Designing a nanobody against a DUF3489 protein

The target is a DUF3489 domain-containing protein from Rhodobacterales. Its binding site spans a helix, the adjoining loop, nearby strands and the C-terminal tail.

Target: MAISTQKRAPRSNAGAGGRITKKDQLIKLLGQKNGADIKAISDKFGWQLHSTRAALSGLRKAGYELDTQKLEGKPARYTILSIPPLAEVQLDAA

Starting nanobody: DVQLVESGGGLVQPGGSLRLSCAASESAFSSYFMAWYRQGPGEQRELVAVITTNDKTRYADSVKGRFTISRDNAKNMVYLLMSNLRPEDTAVYYCNRLFYEPWGQGTQVTVSS

Here is the predicted structure of the unmutated complex.
Amino acid sequence: MAISTQKRAPRSNAGAGGRITKKDQLIKLLGQKNGADIKAISDKFGWQLHSTRAALSGLRKAGYELDTQKLEGKPARYTILSIPPLAEVQLDAA
Amino acid sequence: DVQLVESGGGLVQPGGSLRLSCAASESAFSSYFMAWYRQGPGEQRELVAVITTNDKTRYADSVKGRFTISRDNAKNMVYLLMSNLRPEDTAVYYCNRLFYEPWGQGTQVTVSS
């Protein structure tokens, strides 16, 4: 399934039907101040744990800097600290 | 839920400067990556600048070194300081949370001699 990052959701002629990818949804989730722990990510997307780890690895390979917070007795929590150069982020808007 | 109001646009000569402002209605604004986009005549909307929740910034190559995004979380404001403006910067400028909908009306910037 080829899902582009979406729409930049621009209001004008970009089309209302643009669909954001699972990758974009993950970026939105981890870009929020508190991010999300690996269990919450897996539950939100319906992924097995190994798929969630692969998606996180994919974000790192794409140039996203992730902070990993490990607290005693709790699942690791991830937050995006920085994003790659914008040319690499906007590829889906075309 | 979140309403975004862009302002500060106008007509400016090449080489000039403008500061765009983005006011948000919701106090949790500081919890999101914020972005400025622009859409020129007949063009698709493009991402121009992003500021993270930790105030790290990224810029499109076309504006790097000329534009500065910043935020004031106490006032729920995001700014775009535009310097050394060029005719190709002419566009409607929009702010939003990165990858979110809906869009505000935007603010027109026109760079013309």

Nothing here rests on binding measurements; every structure and effect is predicted. Numbering runs sequentially along each chain, without an antibody scheme. Edits are always in the binder, and the residues they touch are the target's. Each variant builds on the current lead, initially the starting nanobody.

What does Thr53Val + Asn54Ala + Lys56Arg do in CDR2, where the first two residues only graze the target and Lys56 forms a salt bridge with Glu65? Predicted binding is improved, and the edits are kept. Val53 meets Lys33, Ala54 meets Leu81, and Arg56 retains the bridge while reaching Leu81 and Ser82. The added packing probably helps.

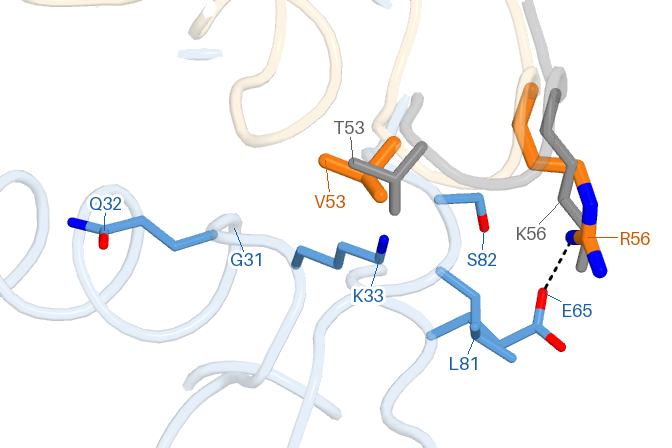
Lys56Arg and Thr53Val (old side chains gray, new orange) beside target Lys33, Glu65, Leu81 and Ser82 (blue). Only one of the repeated predictions is pictured each time, with dashes for its possible hydrogen bonds; the description keeps to bonds found in a majority of the models.

Binder Ser31 shares a backbone hydrogen bond with Lys33, and Leu98 brushes Lys28, so how does Ser31Asp + Leu98Ile fare? It is predicted to bind far better and becomes the current lead. In a shifted pose, Asp31 adds packing against Lys33, Ile98 reaches Leu91, and binder Phe99 gains a backbone hydrogen bond to Lys28. Placing an acid beside a lysine may contribute, though neither edit is tested alone.

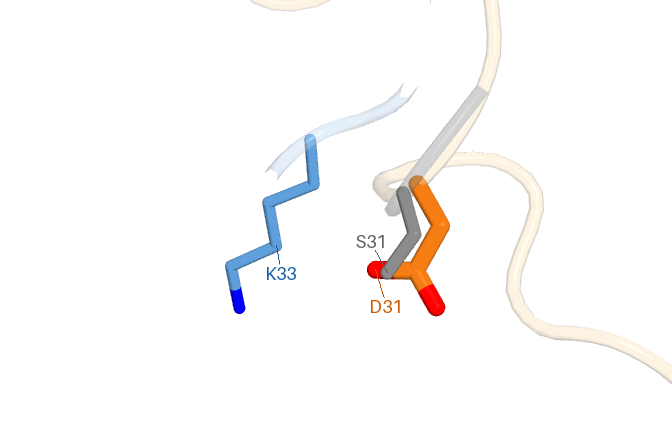
Ser31Asp beside target Lys33.

What about Phe33Ile + Thr57Ile, when Phe33 lies against Gly31, Ile80 and Ile83 and Thr57 has no lasting contact? The pair is computed to be favorable and is carried forward. The binder shifts, Ile33 touches only Gly31, and more packing is lost than gained, so the contacts do not explain the improvement.

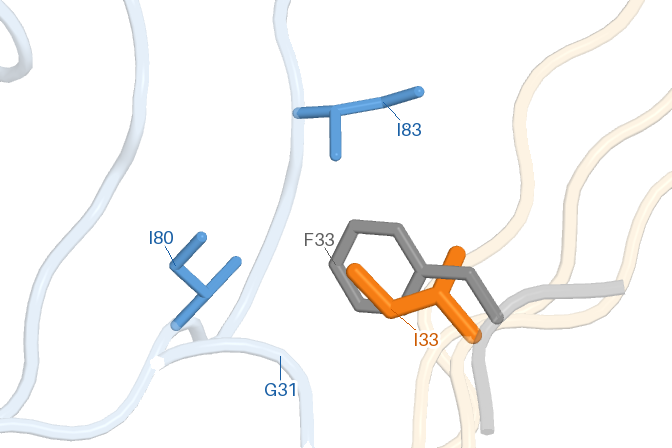
Phe33Ile with target Gly31, Ile80 and Ile83.

In CDR3, Phe99 sits between the target's helix (Asp24, Ile27, Lys28) and tail (Val89, Leu91). What follows from Ile33Ala + Arg56Leu + Phe99Ser, which also alters the partners of Gly31 and Glu65? Predicted binding is greatly reduced, and the variant is dropped. No reliable pose emerges, perhaps because nonpolar surface and a salt bridge go together.

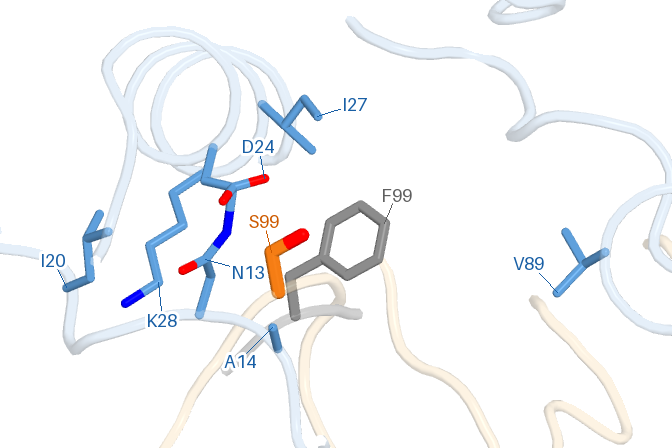
Phe99Ser near target Asp24, Ile27, Lys28 and Val89.

How does Arg58Gln + Phe99Leu compare, replacing that same ring and an arginine that bonds to the Ile83 backbone and lines Pro84 through Leu86? It is predicted to be about neutral, so the current lead stays. Gln58 keeps the hydrogen bond, and Leu99 still spans helix and tail, suggesting that both can fill the old roles.

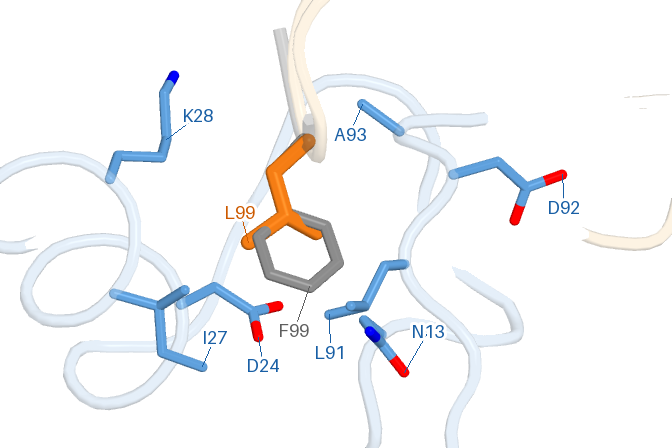
Phe99Leu among target Asp24, Ile27, Lys28 and Leu91.

With Tyr32 against Gln32, Met34 making no steady contact and Phe99 between helix and tail, what does Tyr32His + Met34Val + Phe99Tyr bring? This variant is expected to be a stronger binder and becomes the current lead. His32 still meets Gln32. Tyr99 reaches Ile20 and Asp92, hydrogen-bonds to Asp24 and the Gln90 backbone, and makes a backbone hydrogen bond to Lys28, while binder Tyr37 bonds to the Leu91 backbone. This polar network plausibly helps, although the edits share the credit.

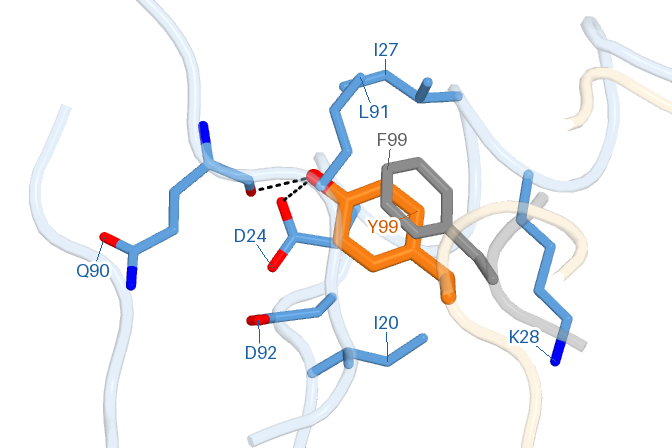
Phe99Tyr among target Ile20, Asp24, Lys28, Gln90 and Asp92.

What happens when Arg56Phe + Tyr99Gln replaces both the partner of Glu65 and that tyrosine? The variant is predicted to bind far worse and is set aside. It docks differently, with Phe56 touching only Leu81 and Gln99 only Lys28. Losing both the charge pair and the ring at 99 is the likely cause.

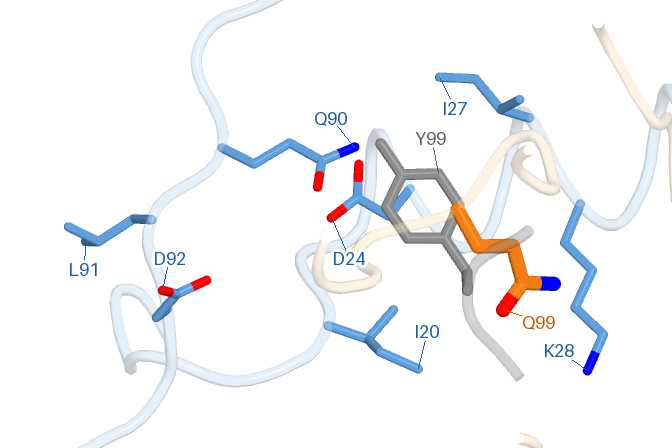
Tyr99Gln with target Asp24, Ile27, Lys28 and Leu91.

Ala54 rests on Leu81, and Tyr99 links helix to tail, so where does Ala54Tyr + Tyr99Ser lead? It is computed to be highly unfavorable and is not kept. Tyr54 spreads over Thr79, Ile80 and Leu81, but Ser99 hardly reaches its neighbors. Extra contact in CDR2 apparently cannot make up for the missing ring.

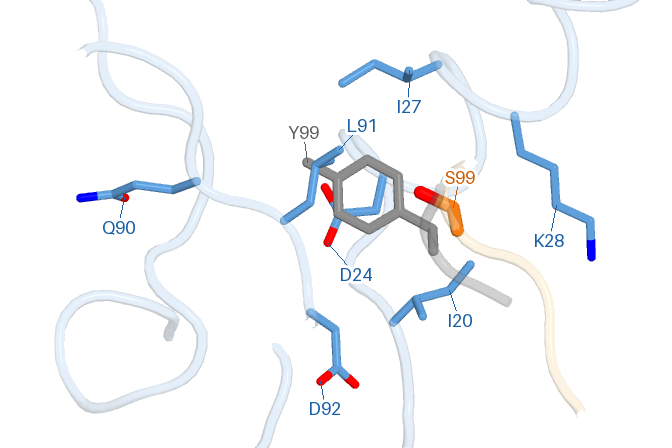
Tyr99Ser near target Ile20, Asp24, Lys28 and Leu91.

What of Thr52Val + Arg56Gly, given that Thr52 hydrogen-bonds to the Leu81 backbone and Arg56 pairs with Glu65? Predicted binding is sharply reduced, leaving the current lead in place. Both new residues merely skim the target. Valine lacks a hydroxyl and glycine a side chain, which probably loosens the hold on the strands.

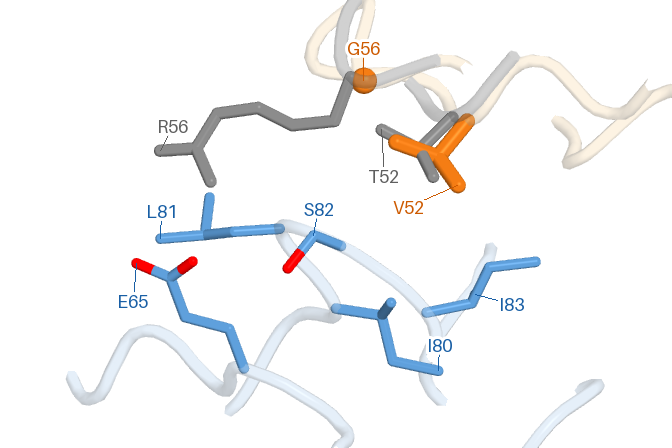
Thr52Val and Arg56Gly beside target Glu65, Leu81 and Ser82.

Does Val53Thr + Tyr99Phe matter, with Val53 against Lys33 and Tyr99 bonded to Asp24 and Gln90? Predicted binding is essentially unchanged, and the current lead stays. Thr53 still meets Lys33. Phe99 loses those two bonds but keeps the packing and gains a backbone bond with Leu91, so the ring may matter more than its hydroxyl.

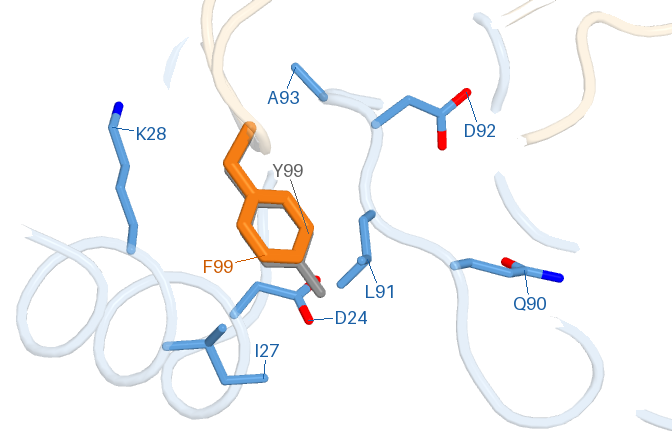
Tyr99Phe among target Asp24, Lys28, Gln90 and Leu91.

Binder Asp31 and Thr52 bond to the backbones of Lys33 and Leu81, respectively; how does Asp31Glu + Thr52Leu turn out? It is predicted to be strongly deleterious and is discarded. No dependable complex is found. Leucine may crowd the strand while removing a hydrogen bond, but there are no contacts to confirm this.

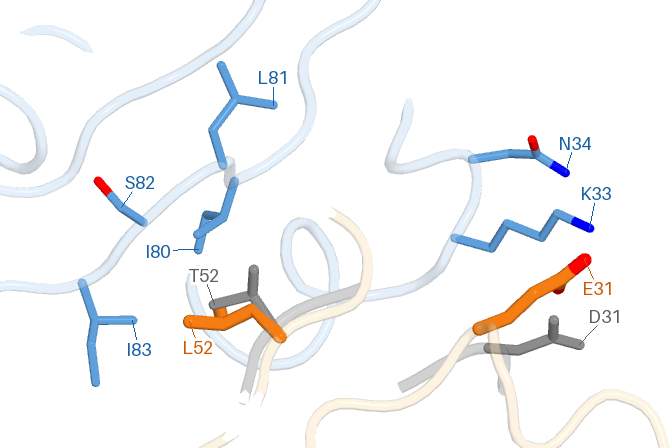
Thr52Leu and Asp31Glu laid onto the current lead's pose, near target Lys33 and Leu81.

What does Arg56Leu + Arg58Lys + Glu101Arg change, where the old residues engage Glu65, the stretch from Ile83 to Leu86, and Ala93? The variant is expected to be a much weaker binder and is dropped. Lys58 and Arg101 bond to the backbones of Ile83 and Ala93. Leu56 preserves packing but loses the salt bridge, a plausible cost alongside lost contacts with Leu91.

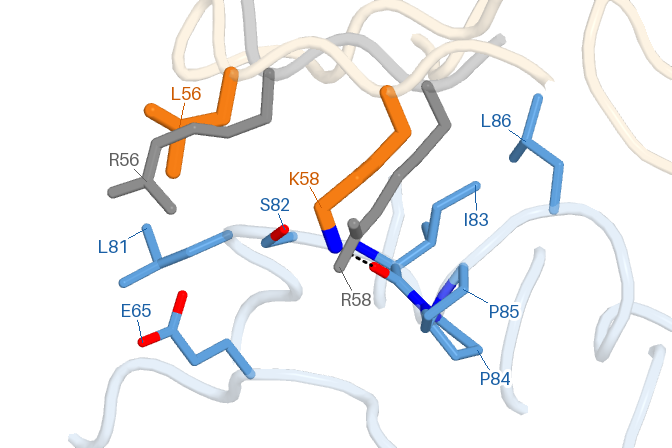
Arg58Lys and Arg56Leu with target Glu65, Leu81, Ile83 and Leu86.

And Asp31Trp + Tyr99Glu + Glu101Leu, at residues facing Lys33, the space between helix and tail, and Ala93? Predicted binding is greatly reduced, so none is kept. The binder cannot be placed with confidence; repulsion between its Glu99 and target Asp24 is one possible reason.

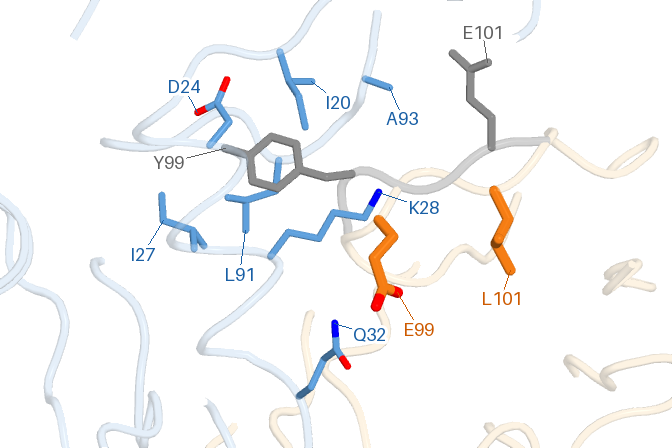
Tyr99Glu and Glu101Leu laid onto the current lead's pose, near target Asp24, Lys28 and Ala93.

Ile33 touches just Gly31, while Tyr99 contacts helix and tail, so what comes of Ile33Ala + Tyr99Phe? The pair is computed to be very unfavorable and is rejected. It yields no trustworthy pose. Since Phe99 is tolerated in other variants, suspicion falls on Ala33, which may be too small to support the interface.

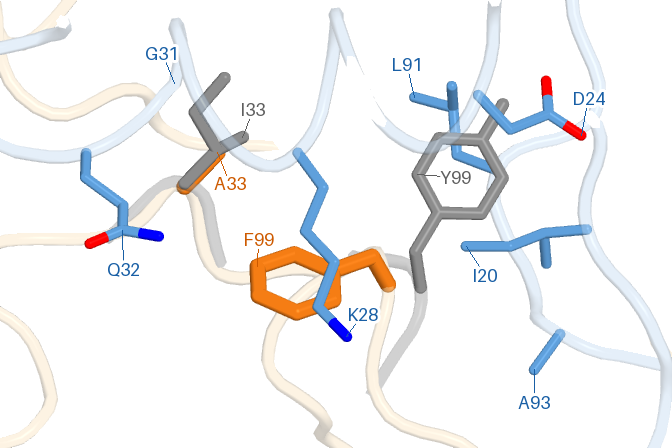
Tyr99Phe and Ile33Ala laid onto the current lead's pose, near target Asp24, Lys28 and Gly31.

What if the pair is Asp31Tyr + Tyr99Phe, changing the partners of Lys33 and Asp24? It is predicted to be roughly neutral, and the current lead remains. Tyr31 keeps the backbone bond and packing with Lys33, and Phe99 keeps the ring contacts. A negative charge at 31 therefore seems dispensable.

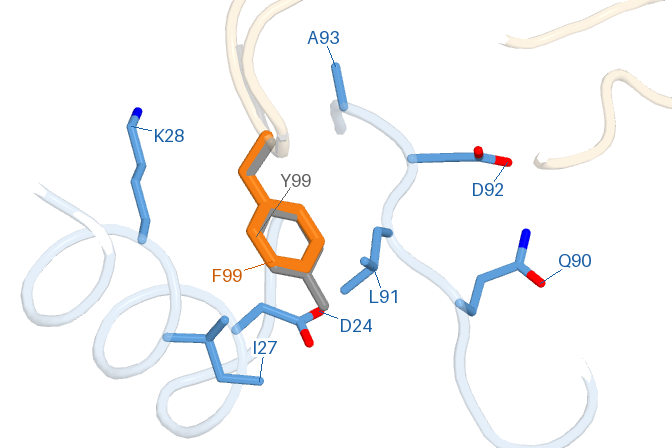
Tyr99Phe beside target Asp24, Ile27, Lys28 and Asp92.

How does Val50Tyr + Arg58Asn + Tyr59Phe fare, when Val50 and Arg58 both contact Ile83 and Leu86, and Tyr59 grazes Leu86? It is predicted to bind much worse and is not adopted. Tyr50 bonds to the Ile83 backbone, but the pose shifts, Asn58 barely reaches the target, and binder Leu47 loses Val89 and Leu91. A looser hold on the tail may be responsible.

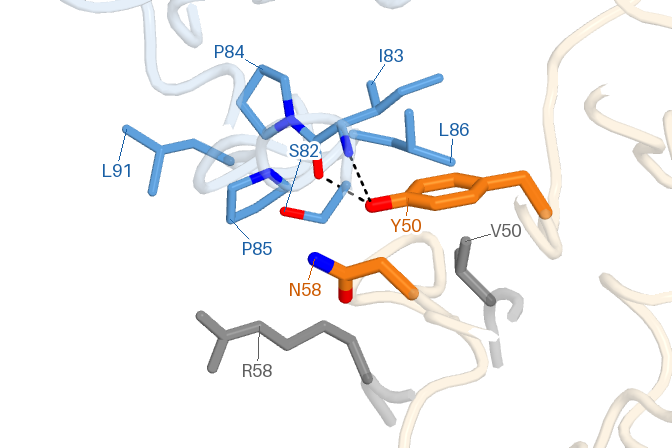
Arg58Asn and Val50Tyr along target Ile83, Pro84, Pro85 and Leu86.

With Arg58 bonded to Ile83 and Tyr99 to Asp24, what is the effect of Arg58Asn + Tyr99Arg? It is predicted to be highly deleterious, so the current lead stands. Arg99 forms a salt bridge with Asp24 but gives up Ile20, Ile27, Leu91 and Asp92, while Asn58 retains only Leu86. The new charge pair seems unable to offset these losses.

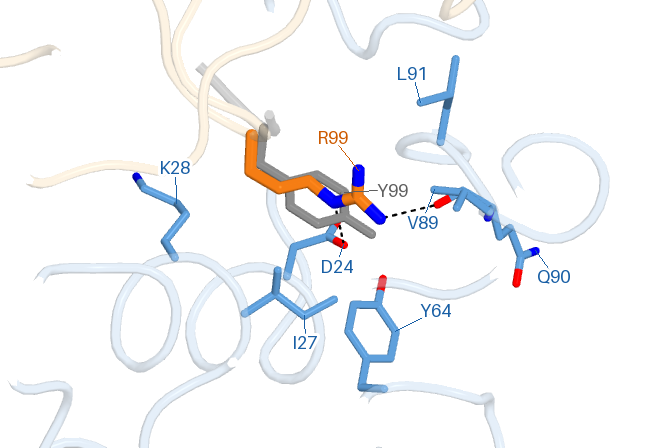
Tyr99Arg near target Asp24, Lys28, Gln90 and Leu91.

What does Thr52Phe + Ala54Tyr + Tyr99Asn do to two partners of Leu81 and the ring between helix and tail? The variant is expected to be a far weaker binder and is set aside. It docks differently, with Phe52 on Ile80, Tyr54 on Gly31 through Lys33, and Asn99 on Asp24 alone. Added bulk in CDR2 and lost bulk in CDR3 probably spoil the fit together.

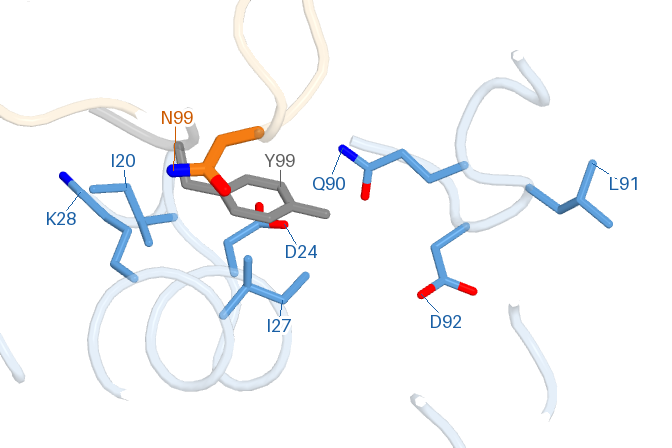
Tyr99Asn with target Asp24, Ile27, Lys28 and Leu91.

The best design overall carries Ser31Asp + Tyr32His + Phe33Ile + Met34Val + Thr53Val + Asn54Ala + Lys56Arg + Thr57Ile + Leu98Ile + Phe99Tyr. It is predicted to bind far better than the starting nanobody, with a confidently modelled interface.

Final nanobody: DVQLVESGGGLVQPGGSLRLSCAASESAFSDHIVAWYRQGPGEQRELVAVITVADRIRYADSVKGRFTISRDNAKNMVYLLMSNLRPEDTAVYYCNRIYYEPWGQGTQVTVSS

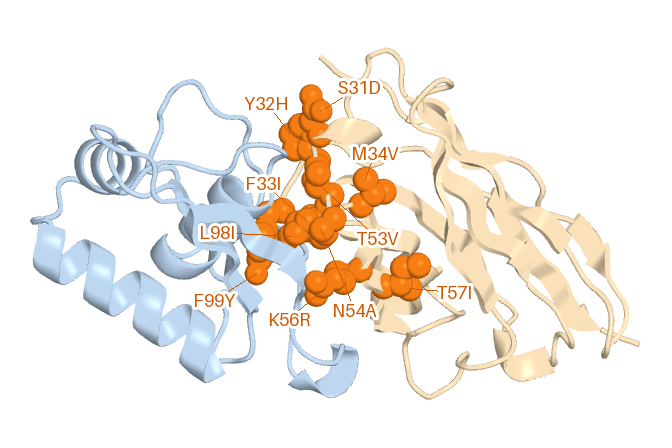
The final complex, with the target pale blue, the binder pale orange and side chains that differ from the start as orange spheres.

The predictions favor a binder that holds the target's helix, strands and tail together. At binder position 99 they favor tyrosine or phenylalanine, with leucine tolerated in an earlier design. Along the strands and tail they favor Thr52 bonded to the Leu81 backbone, a positive side chain at 56 for Glu65, and one at 58 long enough to bond to the Ile83 backbone, such as arginine or glutamine. Binder Ile33 covers Gly31, and nonpolar Leu47, Val50 and Ile98 line the tail. Position 31 bonds through its backbone and accepts aspartate or tyrosine.

The choices to avoid, all inferred from combined edits, are serine, amides or charged residues at 99, alanine at 33, nonpolar replacements at 52, loss of the charge at 56, and asparagine at 58.